# Shaping a nanobody for a tetratricopeptide repeat protein

The target is a tetratricopeptide repeat protein from Okeania, or possibly one domain of it. The binder is a 126-residue nanobody.

The target sequence: MAKRLAAPGKVEQGKKLVIEGKINEAISLFKEAQEFLPEIDLDPDTETKETDPAVVAKRLAATGKVE

The starting nanobody: QVQLVESGGGLVQAGDSLRLSCAASGRTSDILSVAWFRQAPGKEREFVAAIIWEYEIPYYADSVRGRFTISKDNAKNTVNLRMNSLKSEDTAIYYCAAVFDTGGRSIFGPHVYDYWGQGTQVTVSS

Structure prediction before any mutation:
Amino acid sequence: MAKRLAAPGKVEQGKKLVIEGKINEAISLFKEAQEFLPEIDLDPDTETKETDPAVVAKRLAATGKVE
Amino acid sequence: QVQLVESGGGLVQAGDSLRLSCAASGRTSDILSVAWFRQAPGKEREFVAAIIWEYEIPYYADSVRGRFTISKDNAKNTVNLRMNSLKSEDTAIYYCAAVFDTGGRSIFGPHVYDYWGQGTQVTVSS
């Protein structure tokens, strides 16, 4: 139960790590979030649900910045 | 354990395009990131672009975003940098670099890269 509540925070941490160029750590956090909550949207800022860590990482790396 | 050889540099006019290539050989399956850095006379090496080897995720410095494209050719173990809309400010020696493990450090710093090519000169005249 507590791990499911932590999953969104791990997604947000992973997104920050992608922007910082720490891709292995980012992918690990996304996968950990999915283990806690298998249907979690890794990219909640888009209209479609995303569950592939590499896809969200590519989109974020292309934008170059996160607020 | 990895050798990198750059090619494709040359003299062009502002607005032209060039394609640089970085051929990797040796233990290429263990590469984490390949990056291009450039160094103009009297300046520090600066990050240009990187690609994550396994996921092919590209990163760009703000100064080149939208003009440069980094890609990987898996059949040739080659990383390419297509440079469009070249400016005189792009004049530099361009270096290809590779790293297996950054130890938690960012891929944008030249100090984290362990393997370097010899460099290829790009000169953009006005």

The site spans two helical stretches of the target, roughly V18 to K31 and A54 to T63, with a short loop at G21 and K22. At the start, the nanobody's CDR2 loop covers both stretches with I52, Y55, I57 and Y59, while CDR3 meets the target's E20 and G21 with S106, I107 and F108. Numbering is sequential along each chain, with no antibody scheme applied.

Every structure and outcome here is a computed prediction, untested in the lab. All mutations are in the nanobody, and each mutant is built on, and compared with, the best design so far.

1. What happens to binding if I52M, Y59K and F108W go in together? Predicted binding decreases. Originally I52 rests against the target's I23, and F108 against its E20 and G21. Y59 covers the target's V18, G21 and A61 while hydrogen bonding to the V18 backbone. The mutant cannot be placed reliably, so the blame cannot be divided, and the starting design stays.

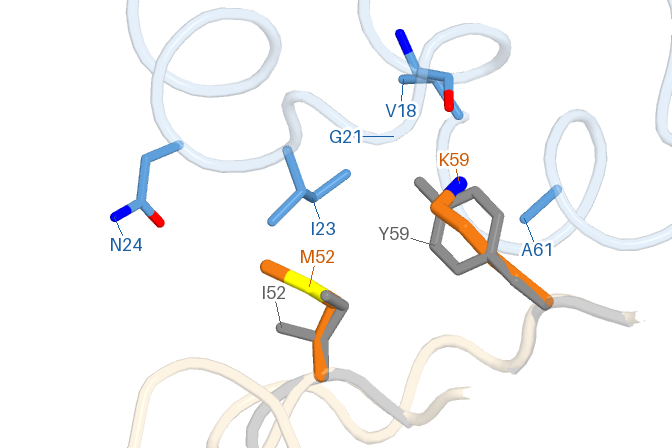
Y59K and I52M laid onto the earlier pose near target V18, G21, I23 and A61, with old side chains in gray, new ones in orange and target residues in blue. In every panel, a dashed line is a polar contact in that particular model; the discussion ignores those that don't recur across predictions.

2. Should the I57L mutant bind worse than the best design so far? Yes, it is predicted to. In CDR2, I57 lies against the target's I23, A57 and K58, touching both helical stretches. With leucine, no dependable binding arrangement emerges. The two side chains are equal in size but branch at different carbons, which suggests that shape matters here.

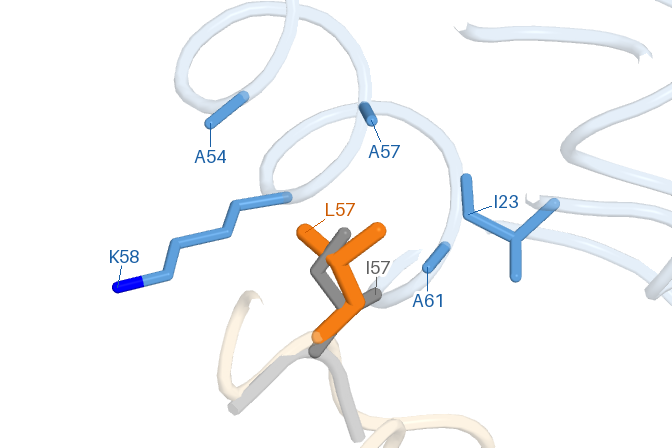
I57L with target I23, A54, A57, K58 and A61.

3. Does pairing Y59N with S106D improve or worsen binding? It worsens it in the prediction, and the nanobody's position becomes uncertain. Asparagine lacks the ring and reach that Y59 brings to the target's V18. S106 hydrogen bonds to the backbone of the target's E20, and aspartate would put a negative charge beside that glutamate. Either could be responsible.

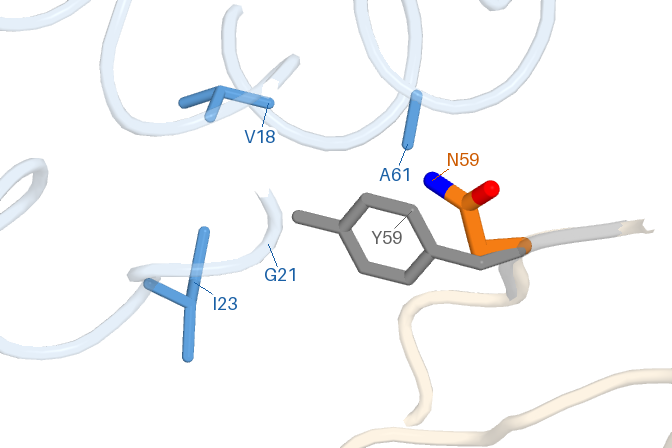
Y59N laid onto the earlier pose, with target V18, G21, I23 and A61.

4. Say we make Y55W, Y59F and S106K: gain, loss or no real change? A predicted loss, with no trustworthy complex to inspect. Tryptophan enlarges the ring that sits on the target's I27. The other two mutations remove hydroxyls from residues that hydrogen bond to the target's backbone at V18 and E20, a plausible but unseparated cause.

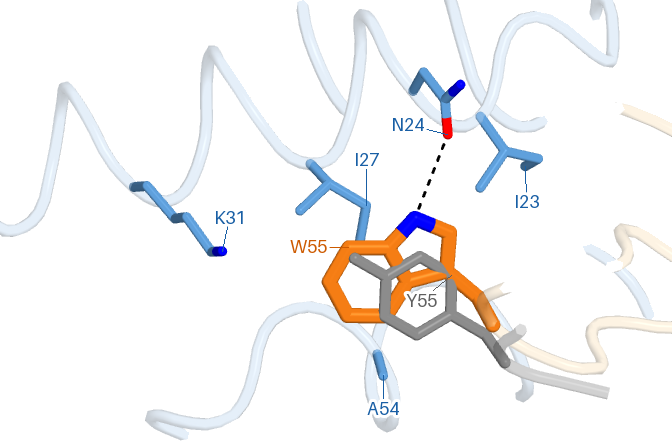
Y55W with target I23, N24, I27, K31 and A54.

5. Do P58F and G104N loosen the nanobody's hold? No, the modelled hold becomes far firmer. In CDR2, P58 grazes the target's A61, and F58 grazes both A61 and A62. In CDR3, N104 is as lightly engaged with the target's K22 and E25 as glycine is. The new hydrogen bonds form elsewhere, from framework R65 to the target's A61 backbone and from T102 to its N24. Replacing a proline and a glycine may reshape the loops, though neither mutation can be credited alone. Both carry forward.

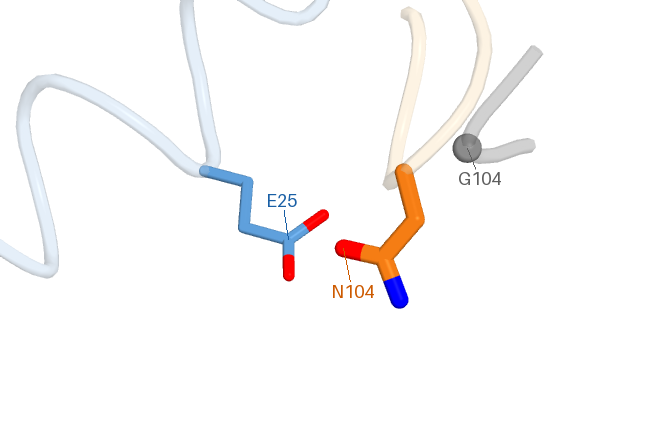
G104N beside target E25.

6. What does F108Q do to binding? Binding is predicted to fall. The phenylalanine lies against the target's E20 and G21, whereas glutamine only brushes I19, E20 and G21. The nanobody's S106 picks up contact with G21, apparently too little to compensate. Glycine leaves the backbone exposed, and a flat ring probably covers it better than a flexible polar chain.

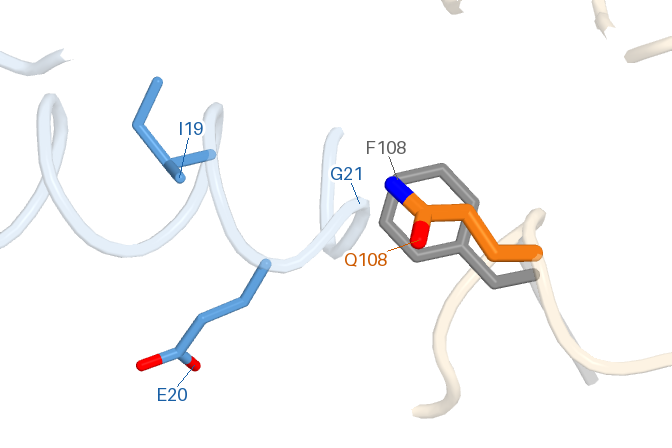
F108Q with target I19, E20 and G21.

7. Would F58W leave the nanobody binding less well? Yes, by prediction it trails the best design so far. Tryptophan trades light contact with the target's A61 and A62 for closer contact with its K58, and the nanobody's R65 loses its hydrogen bond to the A61 backbone. The larger ring seems to gain one contact at the price of a more useful one.

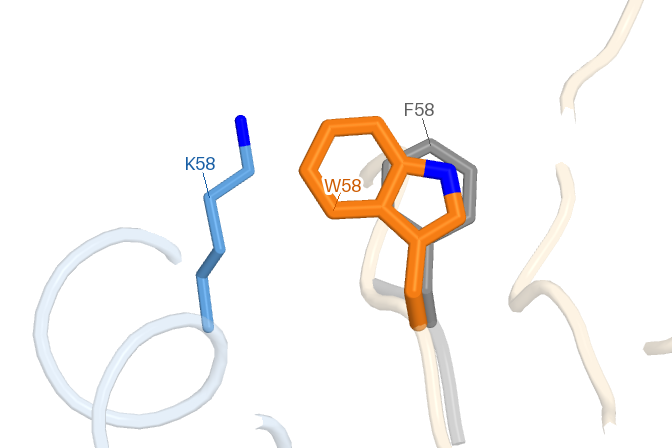
F58W beside target K58.

8. Do Y59L, S106N and F108H together help or hurt? They hurt predicted binding badly, and no convincing placement survives. All three original residues gather around the target's V18 to G21. Leucine cannot make tyrosine's hydrogen bond, asparagine is bulkier than serine, and histidine is more polar than phenylalanine, so there are several suspects.

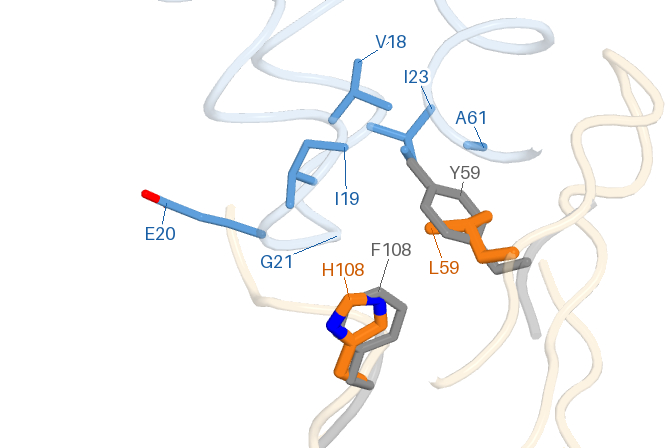
Y59L and F108H with target V18, I19, E20, G21, I23 and A61.

9. Suppose S106Y goes in alone: gain, loss or neither? A large computed loss. Serine hydrogen bonds to the target's E20 backbone, while the tyrosine mutant finds no clear way to sit on the target. Tyrosine has a hydroxyl too, but much farther from the main chain, so this spot probably needs a short side chain.

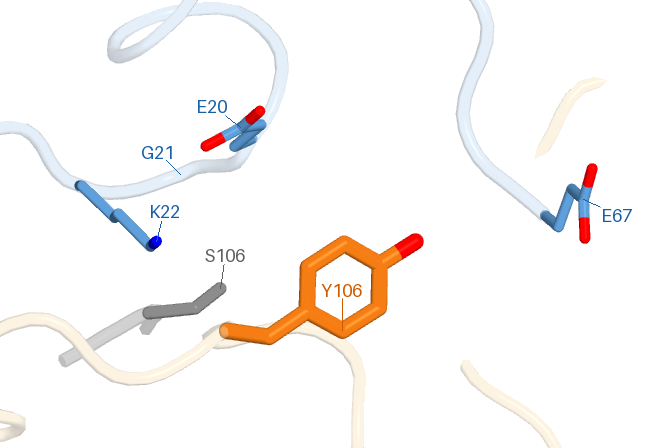
S106Y with target E20, G21, K22 and E67.

10. Do F58R, G103Y and F108I weaken the grip? Yes, the predicted grip is far weaker. R58 still skims the target's A61 and A62, and Y103 skims N24 but loses glycine's slight contact with E25. I108 leaves the target's E20 and G21 for V66 and E67 at the end of the chain. The nanobody's R65 shifts its hydrogen bond from A61 to G64, and T102 loses its bond to N24. The interface appears to slip, with no single mutation identifiable as the cause.

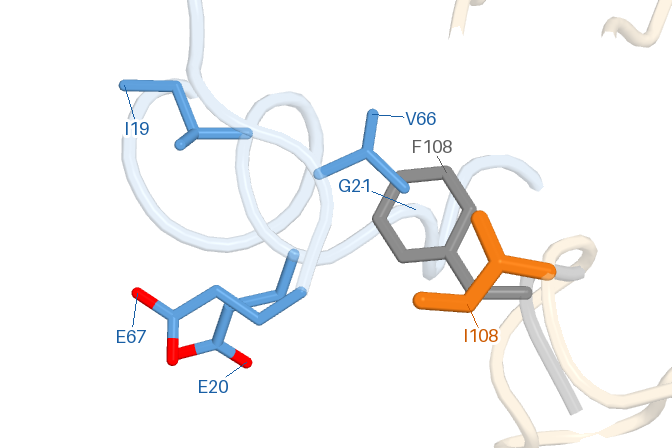
F108I with target I19, E20, G21, V66 and E67.

11. How does binding respond to I52V with S106N? It drops sharply in the prediction. Valine still reaches the target's I23. Asparagine leans on the target's G21 but gives up serine's hydrogen bond to the E20 backbone, and the T102 bond to N24 goes too. That points toward position 106, although the shorter valine may contribute.

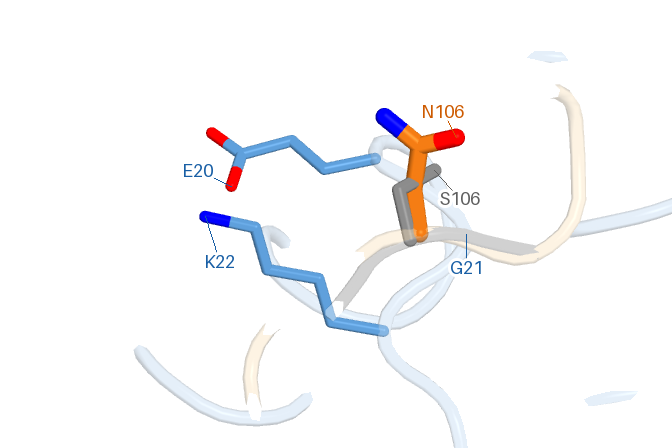
S106N with target E20, G21 and K22.

12. Is the I57M mutant expected to bind worse? Yes, far worse. Isoleucine's contacts with the target's I23, A57 and K58 give way to an unresolved placement. Leucine and methionine are both hydrophobic and neither substitutes well, so isoleucine's compact shape, branched next to the backbone, is the likely requirement.

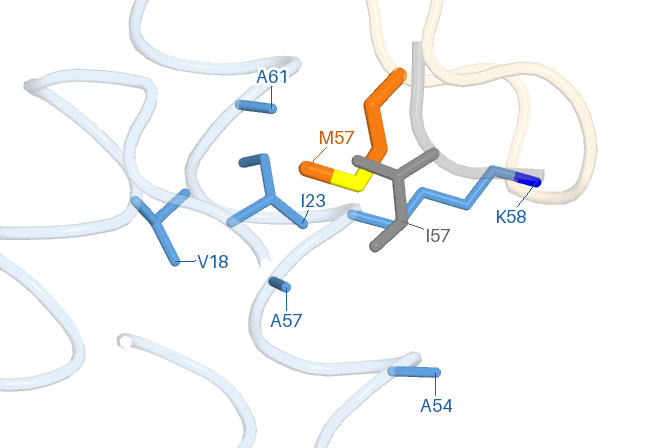
I57M with target V18, I23, A54, A57, K58 and A61.

13. Is binding better or worse with E56D, T102S and H111E? It is predicted to be better. In CDR2, D56 just reaches the target's K58, as E56 does. In CDR3, S102 keeps threonine's hydrogen bond to the target's N24, and position 111 has no lasting contact either way. The contacts do not explain the gain, and all three mutations carry forward as a group.

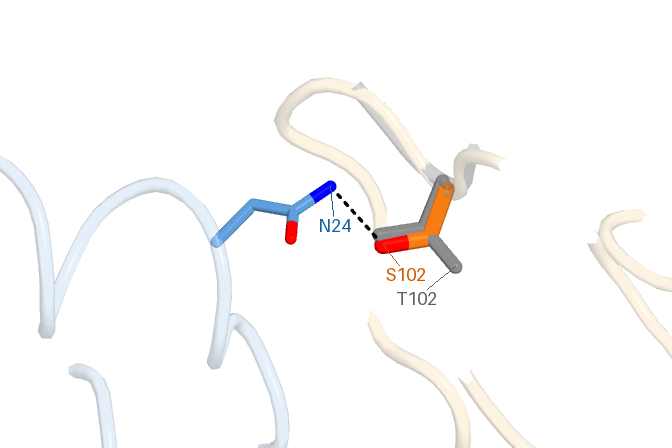
T102S beside target N24.

14. Say we add D56N, F58I and S106L: gain, loss or no real change? A large predicted loss, leaving the binding arrangement in doubt. The first two alter light contacts with the target's K58, A61 and A62. Leucine at 106 has no hydroxyl for the E20 backbone, which fits the other results there, though its share is unknown.

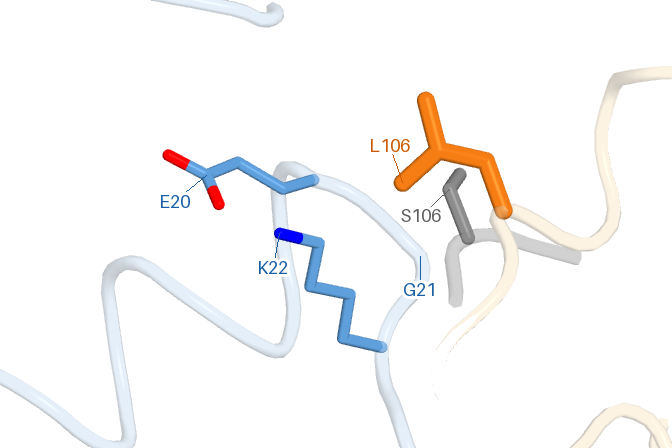
S106L with target E20, G21 and K22.

15. Does L32T reduce how well the nanobody holds on? No, the computed hold becomes firmer. This CDR1 leucine is in marginal contact with the target's N24, and threonine makes no consistent contact at all. A smaller, more polar residue may suit the edge of the interface, but the contacts offer no clear reason. The mutation is kept.

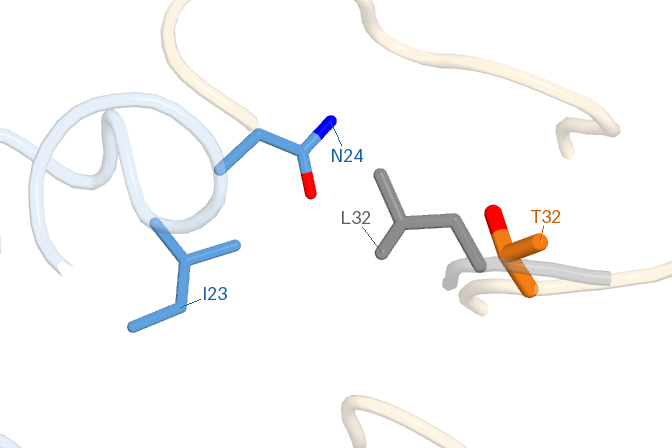
L32T with target I23 and N24.

16. What happens to binding with S102A? Predicted binding stays about the same. Alanine loses serine's hydrogen bond to the target's N24 and retains only a glancing contact. That bond seems dispensable in this design, perhaps because water can take its place. With no gain, serine stays.

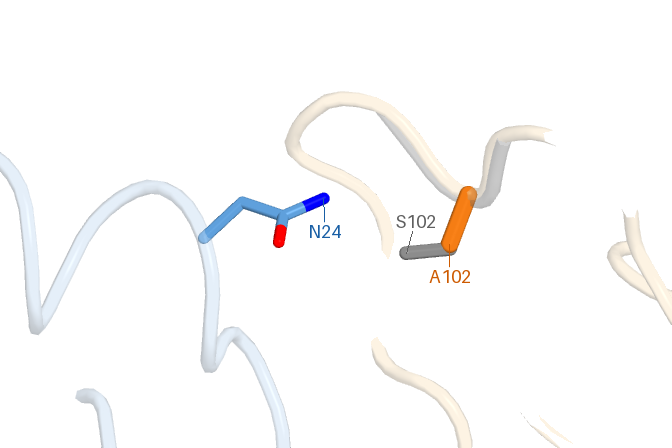
S102A beside target N24.

17. Should Y55F with R105K bind worse than the best design so far? Yes, the prediction is worse. By now Y55 lies against the target's I27 and A54 and hydrogen bonds through its own backbone to K58, and phenylalanine keeps all of this. In CDR3, K105 brushes the target's G21 and K22 just as arginine does. The visible loss is elsewhere, between the nanobody's R65 and the target's T63, and cannot be traced to either mutation.

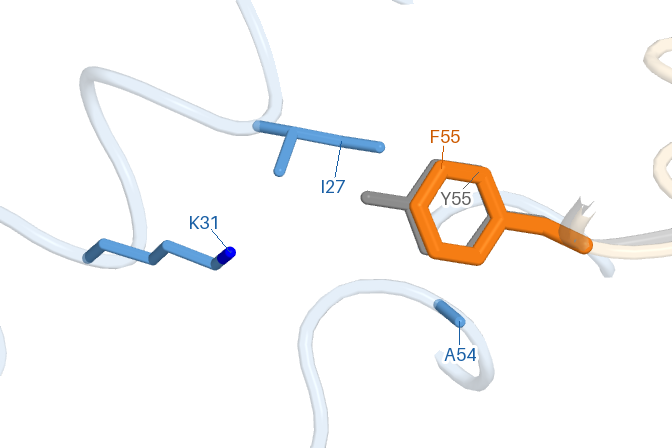
Y55F with target I27, K31 and A54.

18. Do Y59R, N104G and F108M improve or worsen binding? They worsen predicted binding greatly. Arginine hydrogen bonds to the target's backbone at I19 and A61 but abandons V18 and G21. Methionine keeps E20 and loses G21, while the restored G104 still grazes K22 and E25. The nanobody's S106 gains contact with G21, but Y55 loses its bond to K58 and I57 leaves I23. The new hydrogen bonds apparently cannot make up for the lost packing.

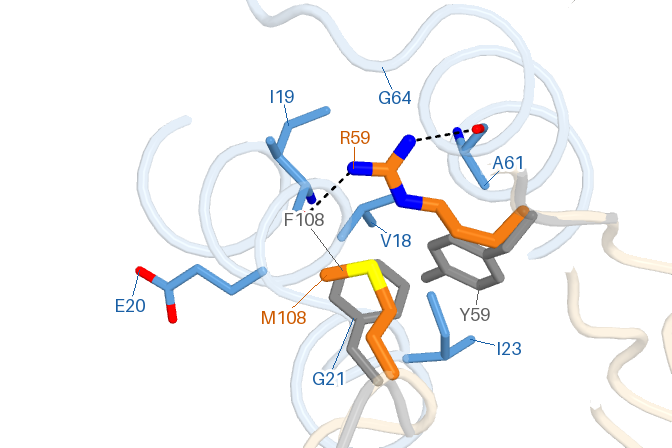
Y59R and F108M with target V18, I19, E20, G21, I23, A61 and G64.

The best design overall is mutant 15, carrying L32T, E56D, P58F, T102S, G104N and H111E. It is predicted to bind far better than the start, with a confidently modelled interface.

The final sequence: QVQLVESGGGLVQAGDSLRLSCAASGRTSDITSVAWFRQAPGKEREFVAAIIWEYDIFYYADSVRGRFTISKDNAKNTVNLRMNSLKSEDTAIYYCAAVFDSGNRSIFGPEVYDYWGQGTQVTVSS

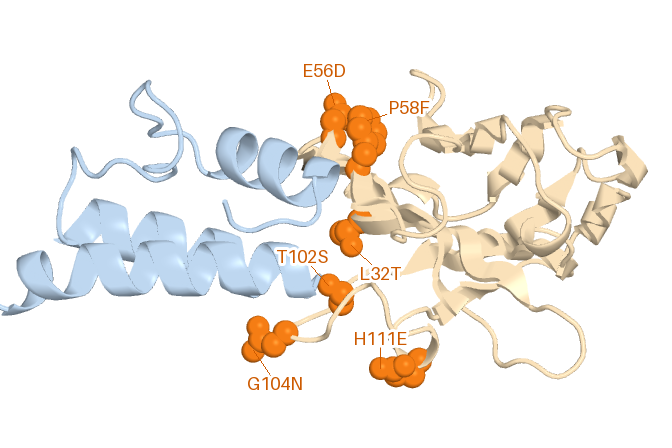
The whole final complex, with the target in pale blue, the nanobody in pale orange and the side chains that differ from the start as orange spheres.

So what does this target want? The predictions favor a closely fitted hydrophobic CDR2, with I52 on the target's I23, Y55 on I27 and A54, and isoleucine specifically at 57, against I23, A57 and K58. Y59 supplies both a ring and a hydrogen bond at the target's V18. The case for keeping 52, 55 and 59 is less direct, since they only change in combinations.

In CDR3, the predictions favor a small serine at 106 for the target's E20 backbone and phenylalanine at 108 over E20 and G21, with I107 pairing backbone to backbone with G21. The nanobody's G103 and S102 hydrogen bond to the target's N24, though alanine serves about as well at 102. Framework R65 extends the interface to the target's A62 and T63.

The predicted gains come from the margins, with the central side chains left intact. The changes to avoid are leucine or methionine at 57, tryptophan in place of F58, bulk at 106 and the loss of phenylalanine at 108.